Tuning an antibody Fv against a bacterial DUF1997 protein

This site mixes greasy side chains with acids and bases, spread across helices and loops. A binder has to cover the hydrophobic surface without stranding nearby charges away from water, and since both signs are present, a charged residue can meet a partner and a repelling neighbour at once.

The target is a bacterial DUF1997 domain-containing protein: MPPTESVEFEMDKVDWKKDLASHFENVRVIELCQAETVAQFDQFCEFIAEPAFEALTDELGQYRIRSEHVKHKGRSIRFSVCFPGLKDEQFHYRISLPKNAVELRLKLQIKARRTPKAEYQTTDEDFMPGLFPFKVLRMDKDEVVADVVRHFTTYCYAALTTPD

The starting Fv is: VH: EVKLEESGGGLVQPGGSMKLSCATSGFDFDDVFMDWVRQSPEKGLEWVAEILNKSKGGATYYAESVKGRFTISRDDSKRRVYLQMNTLRAEDTGIYYCTGQTTSTNAFDYWGQGTLVTVSA VL: DVVMTQTPLSLPVSLGNQASISCRSSQSLLGSRGQISLHWYLQKPGQSPKLLIYKASNRASGVPDRFSGSGSGTDFTLKISRVEAEDLGVYFCSQDAYDGYTFGSGTKLEIK

This is the structural model for those sequences.
């Protein structure tokens, strides 16, 4: 349903043909919004998220920490960290576009574990709480960098300080 | 000096189409987001559409009232902005301003003088 | 949707006196990182709008220091310390925190 044209059928006994035409116009507008939203998510990935993750990969490499990102076009992009001496990633930062989205209300999933044999601790939240969909493509890549670092360091501190 | 000149307005019947153009000079067009804002006595100032610059992927945004009917575009080499308006309605009547935003303000820093669009049955 | 409410709708004032214009939003315009997405514009008779104040309190280039903006959250004020004849026109507030851009209905400053 479009936000303002939320379309309730008005059962006008005089002109049901106009009601039906209005319905199909609303469907067309919703589909256009969905397609535009997918394209905008891909632009976010290309111009903001990927440059941020590339900068992080370069910087983490100086500490012998391997990282990579994987993009699923139109759906998600994930940044993953693997510490030295471990063959599996221990920290995943995944930004995703909800199915059927008509605007960029992105989701963030953090998966982390201390060792390759430990179960992942998973959290799901809004990507950049307080950031409106309209502003997503206006982000500086350093805002994404800062958010990854914040989640990463918060996890690392908790993992180091959590008692048995 | 900053200059924005709109053209292409006029009288059009409901359901018709019209293309507005905006010629710009006096600022770094590549660093500016471009918008269309319209004004009518009934609704006052109403944002219509935005197109970001190339460094942000040229993303476009539309007010809900025009989504699917209007298309904003820009030609960076000519320093021009366009608004293609299709399936026009009486409610689209108003003065259409070409506007520009800088990243320092994130507000409408630059305004043209406007071009009148009248949609009349 | 964000509703921007300006008061008063019409403000008669004598030259040299202070004027104060209020803008209220239905939702907070203060972002999580301290940014304020509230701006003021002046439209003089027969002219297009011009940016006056951005981010609640910053004067745009060329705006005299008798104009000042304040507020945070949902309540914002534009003050003119000594009104001059050239200040005649309609003042609009706007937001860009939610779902595009929304303008207030305007406050007409009238010289008595």
């Amino acid at each position: 349903m479009p936000p303002t044209e939320s379309v309730e059928f008005e059962m006008d006994k005089v002109d049901w043909k106009k009601d039906l035409a209005s319905h199909f116009e609303n469907v067309r507008v919703i589909e256009l919004c969905q397609a535009e939203t997918v394209a905008q998510f891909d632009q976010f990935c290309e111009f903001i998220a990927e440059p941020a993750f590339e900068a992080l990969t370069d910087e983490l490499g100086q500490y012998r920490i391997r990282s990579e990102h994987v993009k699923h076009k139109g759906r998600s992009i994930r940044f993953s960290v693997c510490f030295p001496g471990l063959k599996d990633e221990q920290f995943h930062y995944r930004i995703s576009l909800p199915k059927n989205a008509v605007e960029l209300r992105l989701k963030l999933q953090i998966k982390a574990r201390r060792t390759p044999k430990a179960e992942y601790q998973t959290t799901d939240e809004d990507f950049m709480p307080g950031l409106f969909p309209f502003k997503v493509l206006r982000m500086d890549k350093d805002e994404v960098v800062a958010d990854v670092v914040r989640h990463f360091t918060t996890y690392c501190y908790a993992a180091l300080t959590t008692p048995d | 000096e900053v200059k924005l000149e709109e053209s292409g307005g006029g009288l059009v019947q409901p359901g018709g189409s019209m293309k507005l153009s905006c010629a710009t000079s006096g600022f770094d067009f590549d660093d500016v987001f471009m918008d269309w804002v319209r004004q009518s006595p009934e609704k006052g100032l109403e944002w219509v559409a935005e197109i970001l610059n190339k460094s942000k992927g040229g993303a476009t945004y539309y007010a809900e009232s025009v989504k699917g009917r209007f298309t904003i575009s820009r030609d960076d080499s000519k320093r021009r902005v366009y608004l293609q308006m299709n399936t026009l309605r009486a409610e689209d009547t108003g003065i259409y301003y070409c506007t520009g935003q800088t990243t320092s303000t994130n507000a409408f820093d630059y305004w043209g003088q406007g071009t009148l669009v009248t949609v009349s049955a | 949707d964000v509703v921007m409410t300006q008061t008063p709708l019409s403000l008669p004032v004598s030259l040299g006196n202070q004027a104060s214009i209020s803008c209220r939003s239905s939702q907070s315009l203060l972002g999580s990182r301290g940014q304020i997405s509230l701006h003021w514009y002046l439209q003089k008779p027969g002219q297009s709008p011009k940016l006056l104040i951005y981010k609640a309190s910053n004067r745009a280039s060329g705006v005299p220091d008798r104009f000042s903006g304040s507020g945070s959250g949902t309540d914002f004020t534009l003050k003119i310390s000594r009104v001059e004849a050239e200040d005649l026109g309609v003042y609009f507030c706007s937001q860009d925190a939610y779902d595009g851009y929304t303008f207030g209905s305007g406050t007409k400053l009238e010289i008595k």

H: and L: mark the binder's heavy and light chains, and target residues have no prefix. Numbering is sequential along each chain rather than following an antibody scheme. However believable they look, all structures and binding effects here are computed, not measured.

Trial 1 changes H:Ser55 to Thr and H:Gly57 to Leu in CDR-H2. The serine grazes Phe47, and the glycine backbone hydrogen bonds to Gln43. By the score, the result is inferior to the starting design. The model cannot place it with confidence, so there are no new contacts to read. The loop may need glycine's flexibility, but either mutation could be responsible.

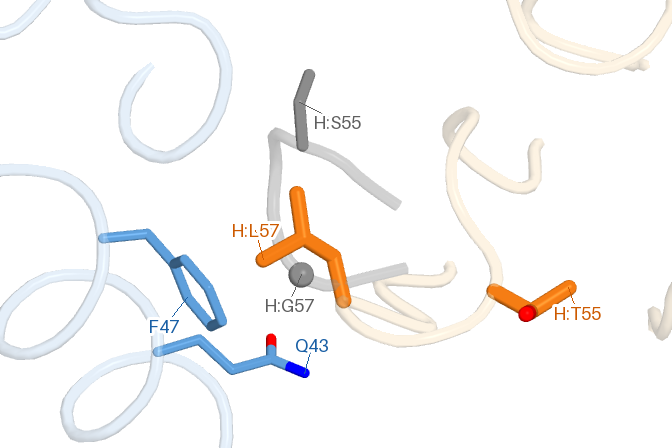
H:Ser55 to Thr and H:Gly57 to Leu near Gln43 and Phe47, with old side chains gray, new ones orange and target residues blue. These views use one predicted model apiece and draw its polar contacts as dashes; some don't hold up in repeat predictions, and the text doesn't count them.

Trial 2 takes L:Asp96 to Gly and L:Tyr98 to His in CDR-L3. The aspartate holds Lys135 through packing, a salt bridge and a backbone hydrogen bond, while the tyrosine rests on Phe132. The score is about level, so the starting design stays. Glycine keeps the backbone bond and histidine still meets Phe132. Either the salt bridge is worth little here or the histidine offsets its loss.

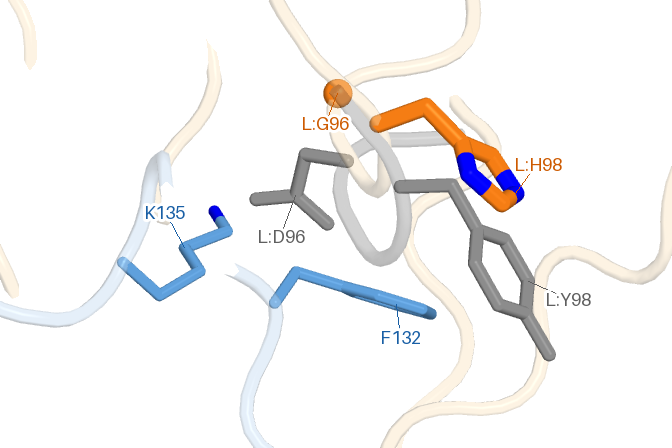
L:Asp96 to Gly and L:Tyr98 to His with Phe132 and Lys135.

Trial 3 pairs H:Leu52 to Met with L:Gly100 to Phe. The CDR-H2 leucine lies against Leu137, and the CDR-L3 glycine just brushes Phe134. The score shows no real change, and neither is kept. Methionine reaches Arg138 as well as Leu137, but the new ring hardly engages Phe134, so the added bulk seems to buy little.

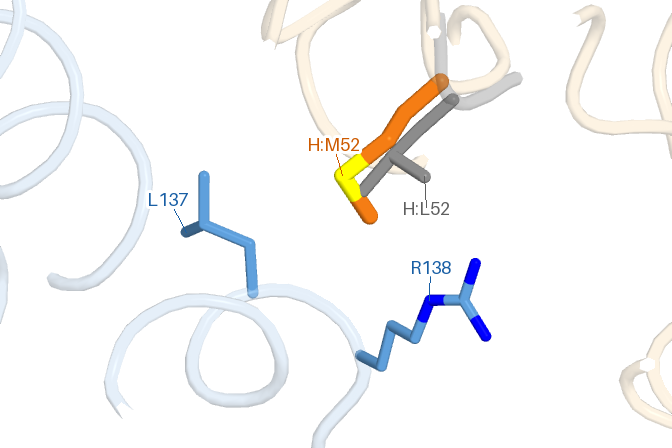
H:Leu52 to Met beside Leu137 and Arg138.

Trial 4 changes only L:Asp99 to Asn. This CDR-L3 aspartate forms a salt bridge with Arg105 but also sits close to the negative Glu103. The variant is superior by the score and becomes the running best. Asparagine gives up the bridge and only skims Glu103, while framework H:Tyr61 gains packing on Gln40. Since the amide is nearly the same shape, relief of charge repulsion probably outweighs the lost ion pair.

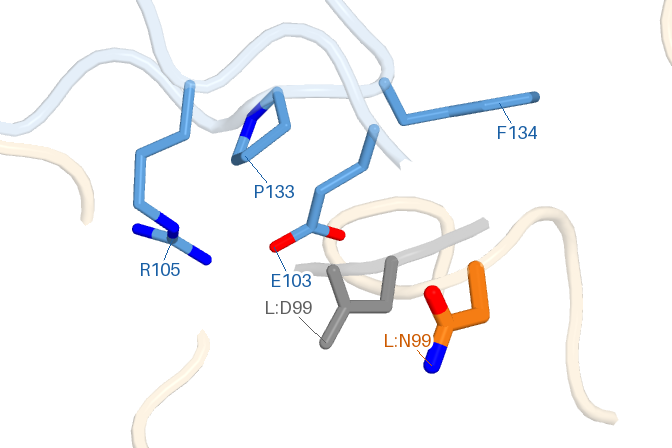
L:Asp99 to Asn among Glu103, Arg105, Pro133 and Phe134.

Trial 5 shortens H:Lys56 to Ala. The CDR-H2 lysine lies along Arg138 and hydrogen bonds to the backbone of Met139. It comes out inferior by the score. Alanine does neither job, making only a faint contact with Phe47, and H:Leu52 leaves Leu137. A long side chain with a donor at its tip apparently helps anchor this loop.

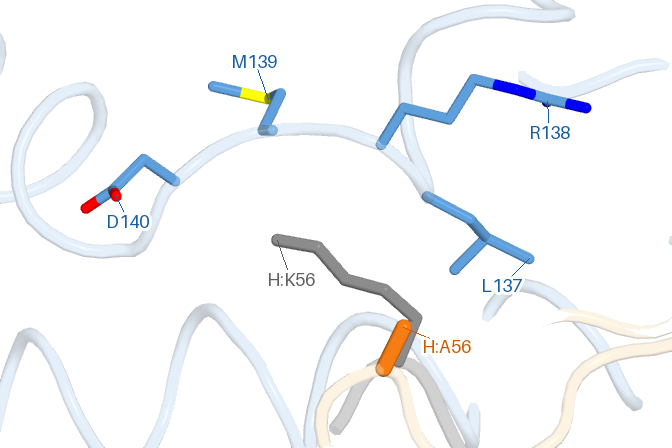
H:Lys56 to Ala next to Leu137, Arg138, Met139 and Asp140.

Trial 6 combines H:Gly58 to Tyr with L:Tyr98 to Phe. The CDR-H2 glycine barely reaches Gln43, and the light-chain tyrosine sits on Phe132. The score rates the pair superior, and both join the running best. The contacts do not explain why: H:Tyr58 only grazes Gln43, L:Phe98 only grazes Phe134, and L:Asp96 loses its backbone bond to Lys135. Neither mutation can be credited alone.

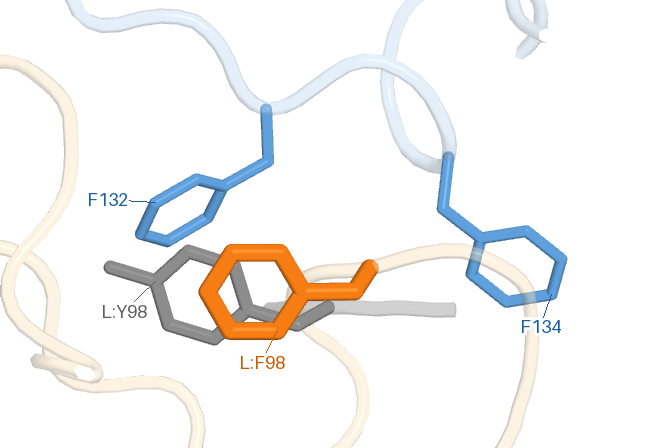
L:Tyr98 to Phe with Phe132 and Phe134.

Trial 7 makes L:Ser28 to Gly in CDR-L1 and L:Gly100 to Glu. The old residues lightly touch Phe132 and Phe134, respectively. This design is inferior by the score. L:Gly28 has no stable target contact, and the glutamate still only brushes Phe134. An unpaired acid near an aromatic ring could be costly, as could a looser CDR-L1.

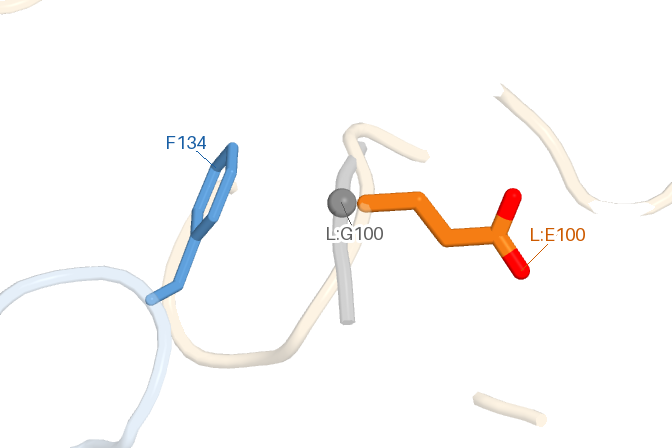
L:Gly100 to Glu near Phe134.

Trial 8 changes H:Phe33 to Gln and L:Phe98 to Leu. The first ring, in CDR-H1, packs against Arg138, and the second just touches Phe134. By the score, the design is far inferior. Leucine meets Phe132 and L:Asp96 regains its backbone bond, but glutamine scarcely reaches Arg138. H:Lys56 also lets go of Arg138, H:Gly57 of Gln43 and H:Tyr61 of Gln40. Aromatic faces suit arginine's flat cationic group, so losing that ring may unsettle the heavy chain.

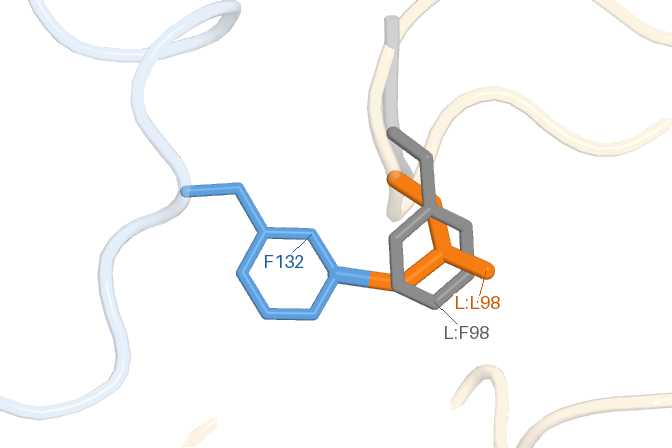
L:Phe98 to Leu near Phe132, with the old binder overlaid on the new pose.

Trial 9 makes L:Phe98 to Leu alone, again replacing the ring that skims Phe134. The score finds it inferior to the running best. Leucine packs on Phe132, but a flat ring may fit this aromatic patch better than a branched chain. The drop is smaller than in trial 8, which points to H:Phe33 to Gln as the source of the extra loss there.

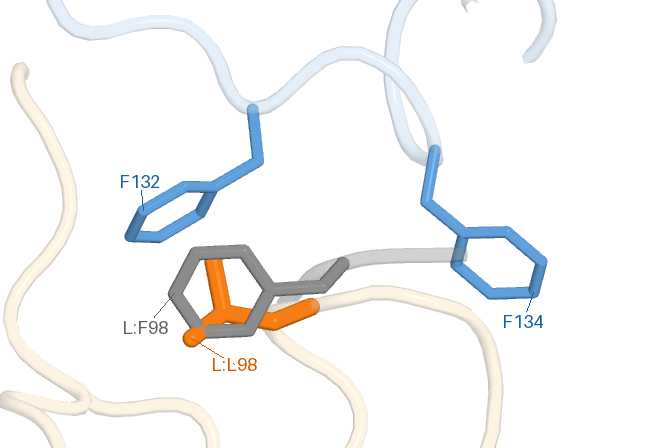
L:Phe98 to Leu with Phe132 and Phe134.

Trial 10 changes L:Asp96 to Gln and L:Ala97 to Asp. The aspartate pairs with Lys135, and the neighbouring alanine lies on Phe132. The outcome is inferior by the score. L:Asp97 takes over the salt bridge while staying against Phe132, and L:Gln96 only grazes Phe134, Lys135 and Arg138. New contacts from L:Ser37 to Lys135 and H:Lys67 to Glu36 do not compensate. One possible cost is pressing a carboxylate against a hydrophobic ring.

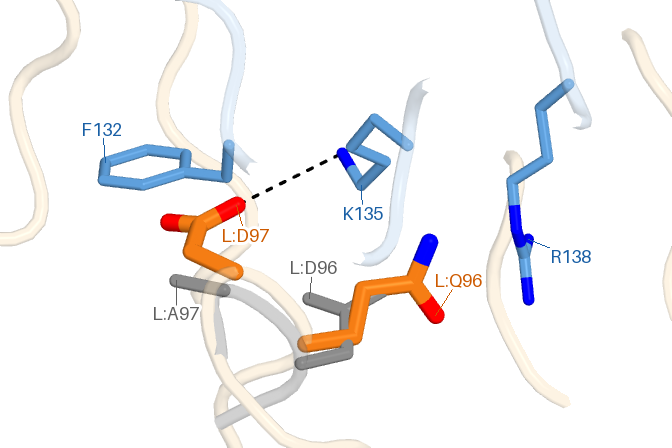
L:Ala97 to Asp and L:Asp96 to Gln with Phe132, Lys135 and Arg138.

Trial 11 joins H:Lys56 to Trp with L:Asp96 to Gln, replacing the partner of Arg138 and Met139 along with the partner of Lys135. The score puts it far inferior to the running best. No reliable binding arrangement emerges. Because the same glutamine allowed one in trial 10, suspicion falls on tryptophan, which, like alanine, cannot mimic lysine's slender, flexible reach.

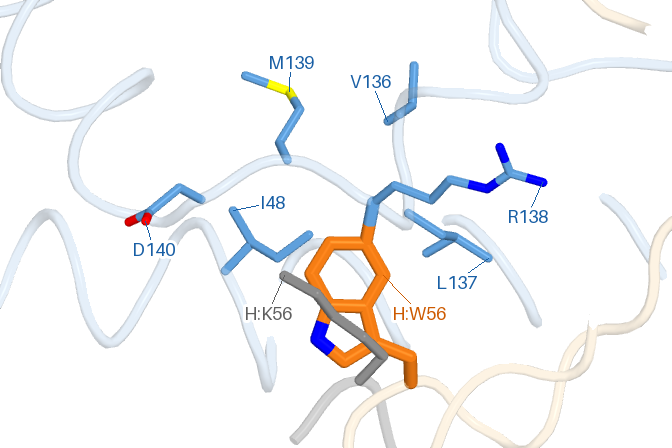
H:Lys56 to Trp amid Ile48 and the stretch from Val136 to Asp140.

Trial 12 changes L:Gly100 to Leu, at a position that only brushes Phe134. It proves inferior by the score. Leucine does pack on Phe134, and H:Lys67 meets Glu36, but H:Tyr61 loses Gln40. Filling this space may shift the docking unfavourably. Size alone is a poor explanation, since phenylalanine, which hardly touched the target, was tolerated in the trial 3 pair.

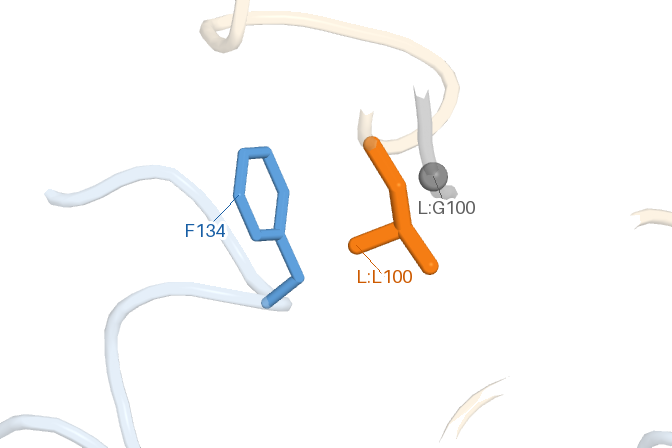
L:Gly100 to Leu beside Phe134.

Trial 13 makes L:Ser32 to Tyr in CDR-L1 and L:Tyr101 to Phe in CDR-L3. The serine touches Gly130 and shares a backbone hydrogen bond with it. The tyrosine lies on Phe134 and hydrogen bonds to Arg138. By the score this design is far superior, and both mutations enter the running best. L:Tyr32 keeps the backbone bond and spreads over Met128, Gly130 and Leu131. L:Phe101 keeps Phe134 but loses the bond to Arg138. Elsewhere, H:Lys56 trades packing on Arg138 for packing and a backbone bond at Leu137, and L:Asp96 settles against Phe134. Covering the hydrophobic loop is a plausible source of the gain, though the mutations are not tested separately.

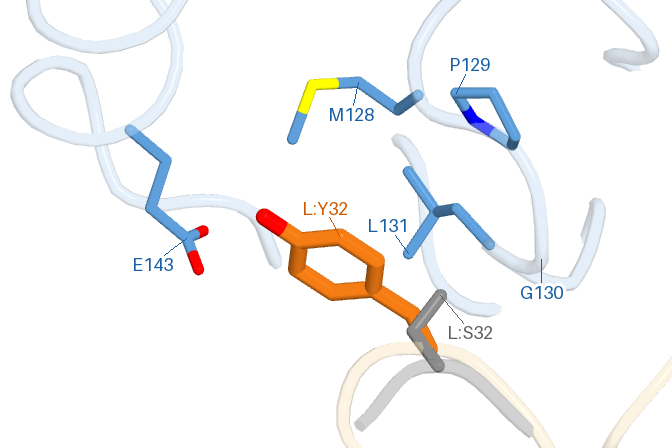
L:Ser32 to Tyr with Met128, Pro129, Gly130, Leu131 and Glu143.

Trial 14 changes L:Gly31 to Asp and L:Ala97 to Met. The CDR-L1 glycine skims Gly130 and Phe132, while the alanine packs on Phe132 and makes a backbone hydrogen bond with Phe134. The pair is inferior by the score. Aspartate finds no lasting contact, and methionine keeps Phe132 but loses the backbone bond. New contacts appear at Phe134, Arg28 and Glu143, yet H:Leu52 and H:Tyr61 both leave Leu137, and H:Tyr61 also leaves Gln40. Larger residues may be nudging the Fv out of register.

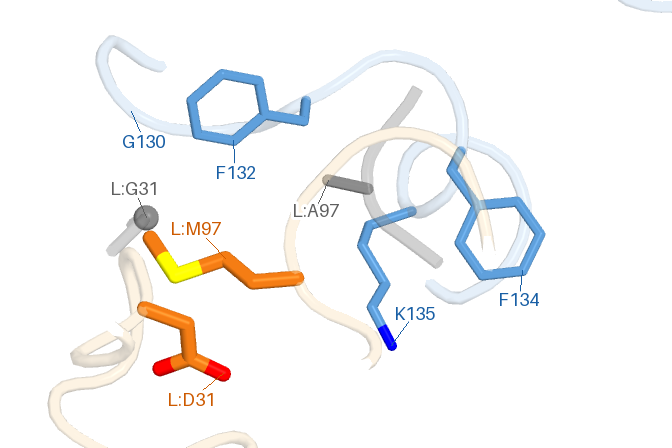
L:Ala97 to Met and L:Gly31 to Asp with Gly130, Phe132, Phe134 and Lys135.

Trial 15 takes L:Asp96 to Gly and L:Phe98 to His. The aspartate now touches Phe134 and pairs with Lys135, and the phenylalanine lies on Phe132 with a backbone bond to Phe134. The score marks the variant as inferior. Glycine offers only a backbone bond to Lys135, and histidine keeps Phe132 but loses the Phe134 bond. H:Lys56 releases Leu137 and H:Thr60 releases Gln40, although H:Leu52 gains Arg138 and L:Ser37 gains Lys135. The same two residues were neutral in trial 2, so the improved interface seems to have more to lose here.

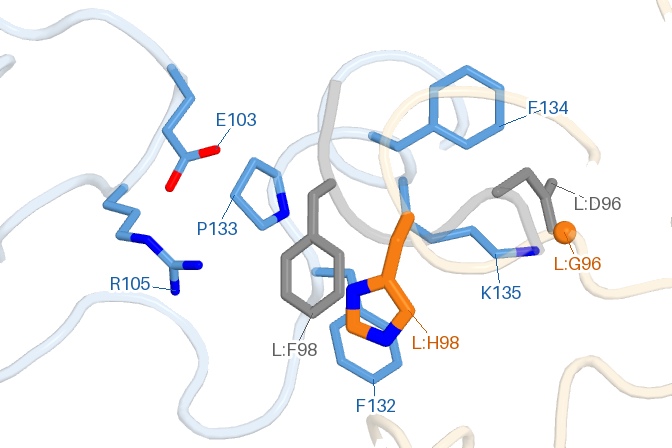
L:Phe98 to His and L:Asp96 to Gly with Glu103, Arg105 and Phe132 through Lys135.

The best design overall comes from trial 13. It carries H:Gly58 to Tyr, L:Ser32 to Tyr, L:Tyr98 to Phe, L:Asp99 to Asn and L:Tyr101 to Phe. It is far superior to the start by the score, and its interface is confidently modelled.

Its sequence is: VH: EVKLEESGGGLVQPGGSMKLSCATSGFDFDDVFMDWVRQSPEKGLEWVAEILNKSKGYATYYAESVKGRFTISRDDSKRRVYLQMNTLRAEDTGIYYCTGQTTSTNAFDYWGQGTLVTVSA VL: DVVMTQTPLSLPVSLGNQASISCRSSQSLLGYRGQISLHWYLQKPGQSPKLLIYKASNRASGVPDRFSGSGSGTDFTLKISRVEAEDLGVYFCSQDAFNGFTFGSGTKLEIK

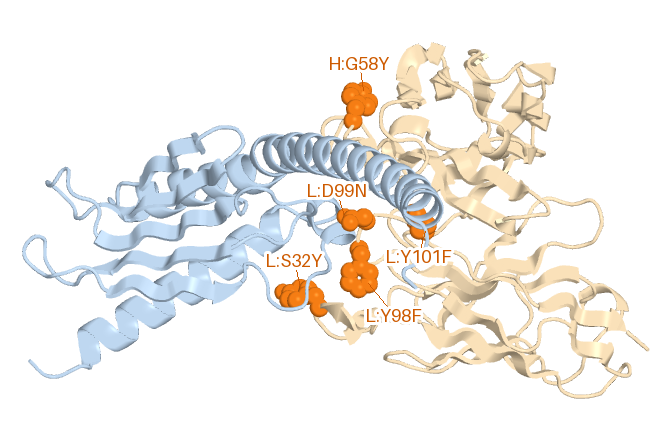
The whole final complex, with the target pale blue, the binder pale orange and the changed side chains as orange spheres.

The predictions favor a binder that covers the stretch from Met128 to Met139 with well-placed rings. L:Tyr32 lies over Met128 and Leu131, L:Phe98 meets Phe132, and L:Phe101 and H:Tyr61 meet Phe134, with the small L:Ala97 bonding to the backbone alongside. H:Leu52 supplies hydrophobic packing on Leu137. Arg138 is held by the ring of H:Phe33, the acid of H:Glu50 and the amide of H:Gln101.

Among the other polar positions, the predictions favor a long, flexible donor at H:Lys56 for the backbone of Leu137 and Met139, and a neutral amide at L:Asn99, which ends up hydrogen bonded to Glu103. L:Asp96 for Lys135 and H:Gly57 for Gln43 are worth keeping, though that evidence comes from paired mutations. Avoid an acid facing Glu103, alanine or tryptophan in place of H:Lys56, and leucine in place of L:Phe98 or L:Gly100. Be wary too of new acids beside the target's phenylalanines, and of any added contact that costs the heavy chain its hold on Gln40 or Leu137.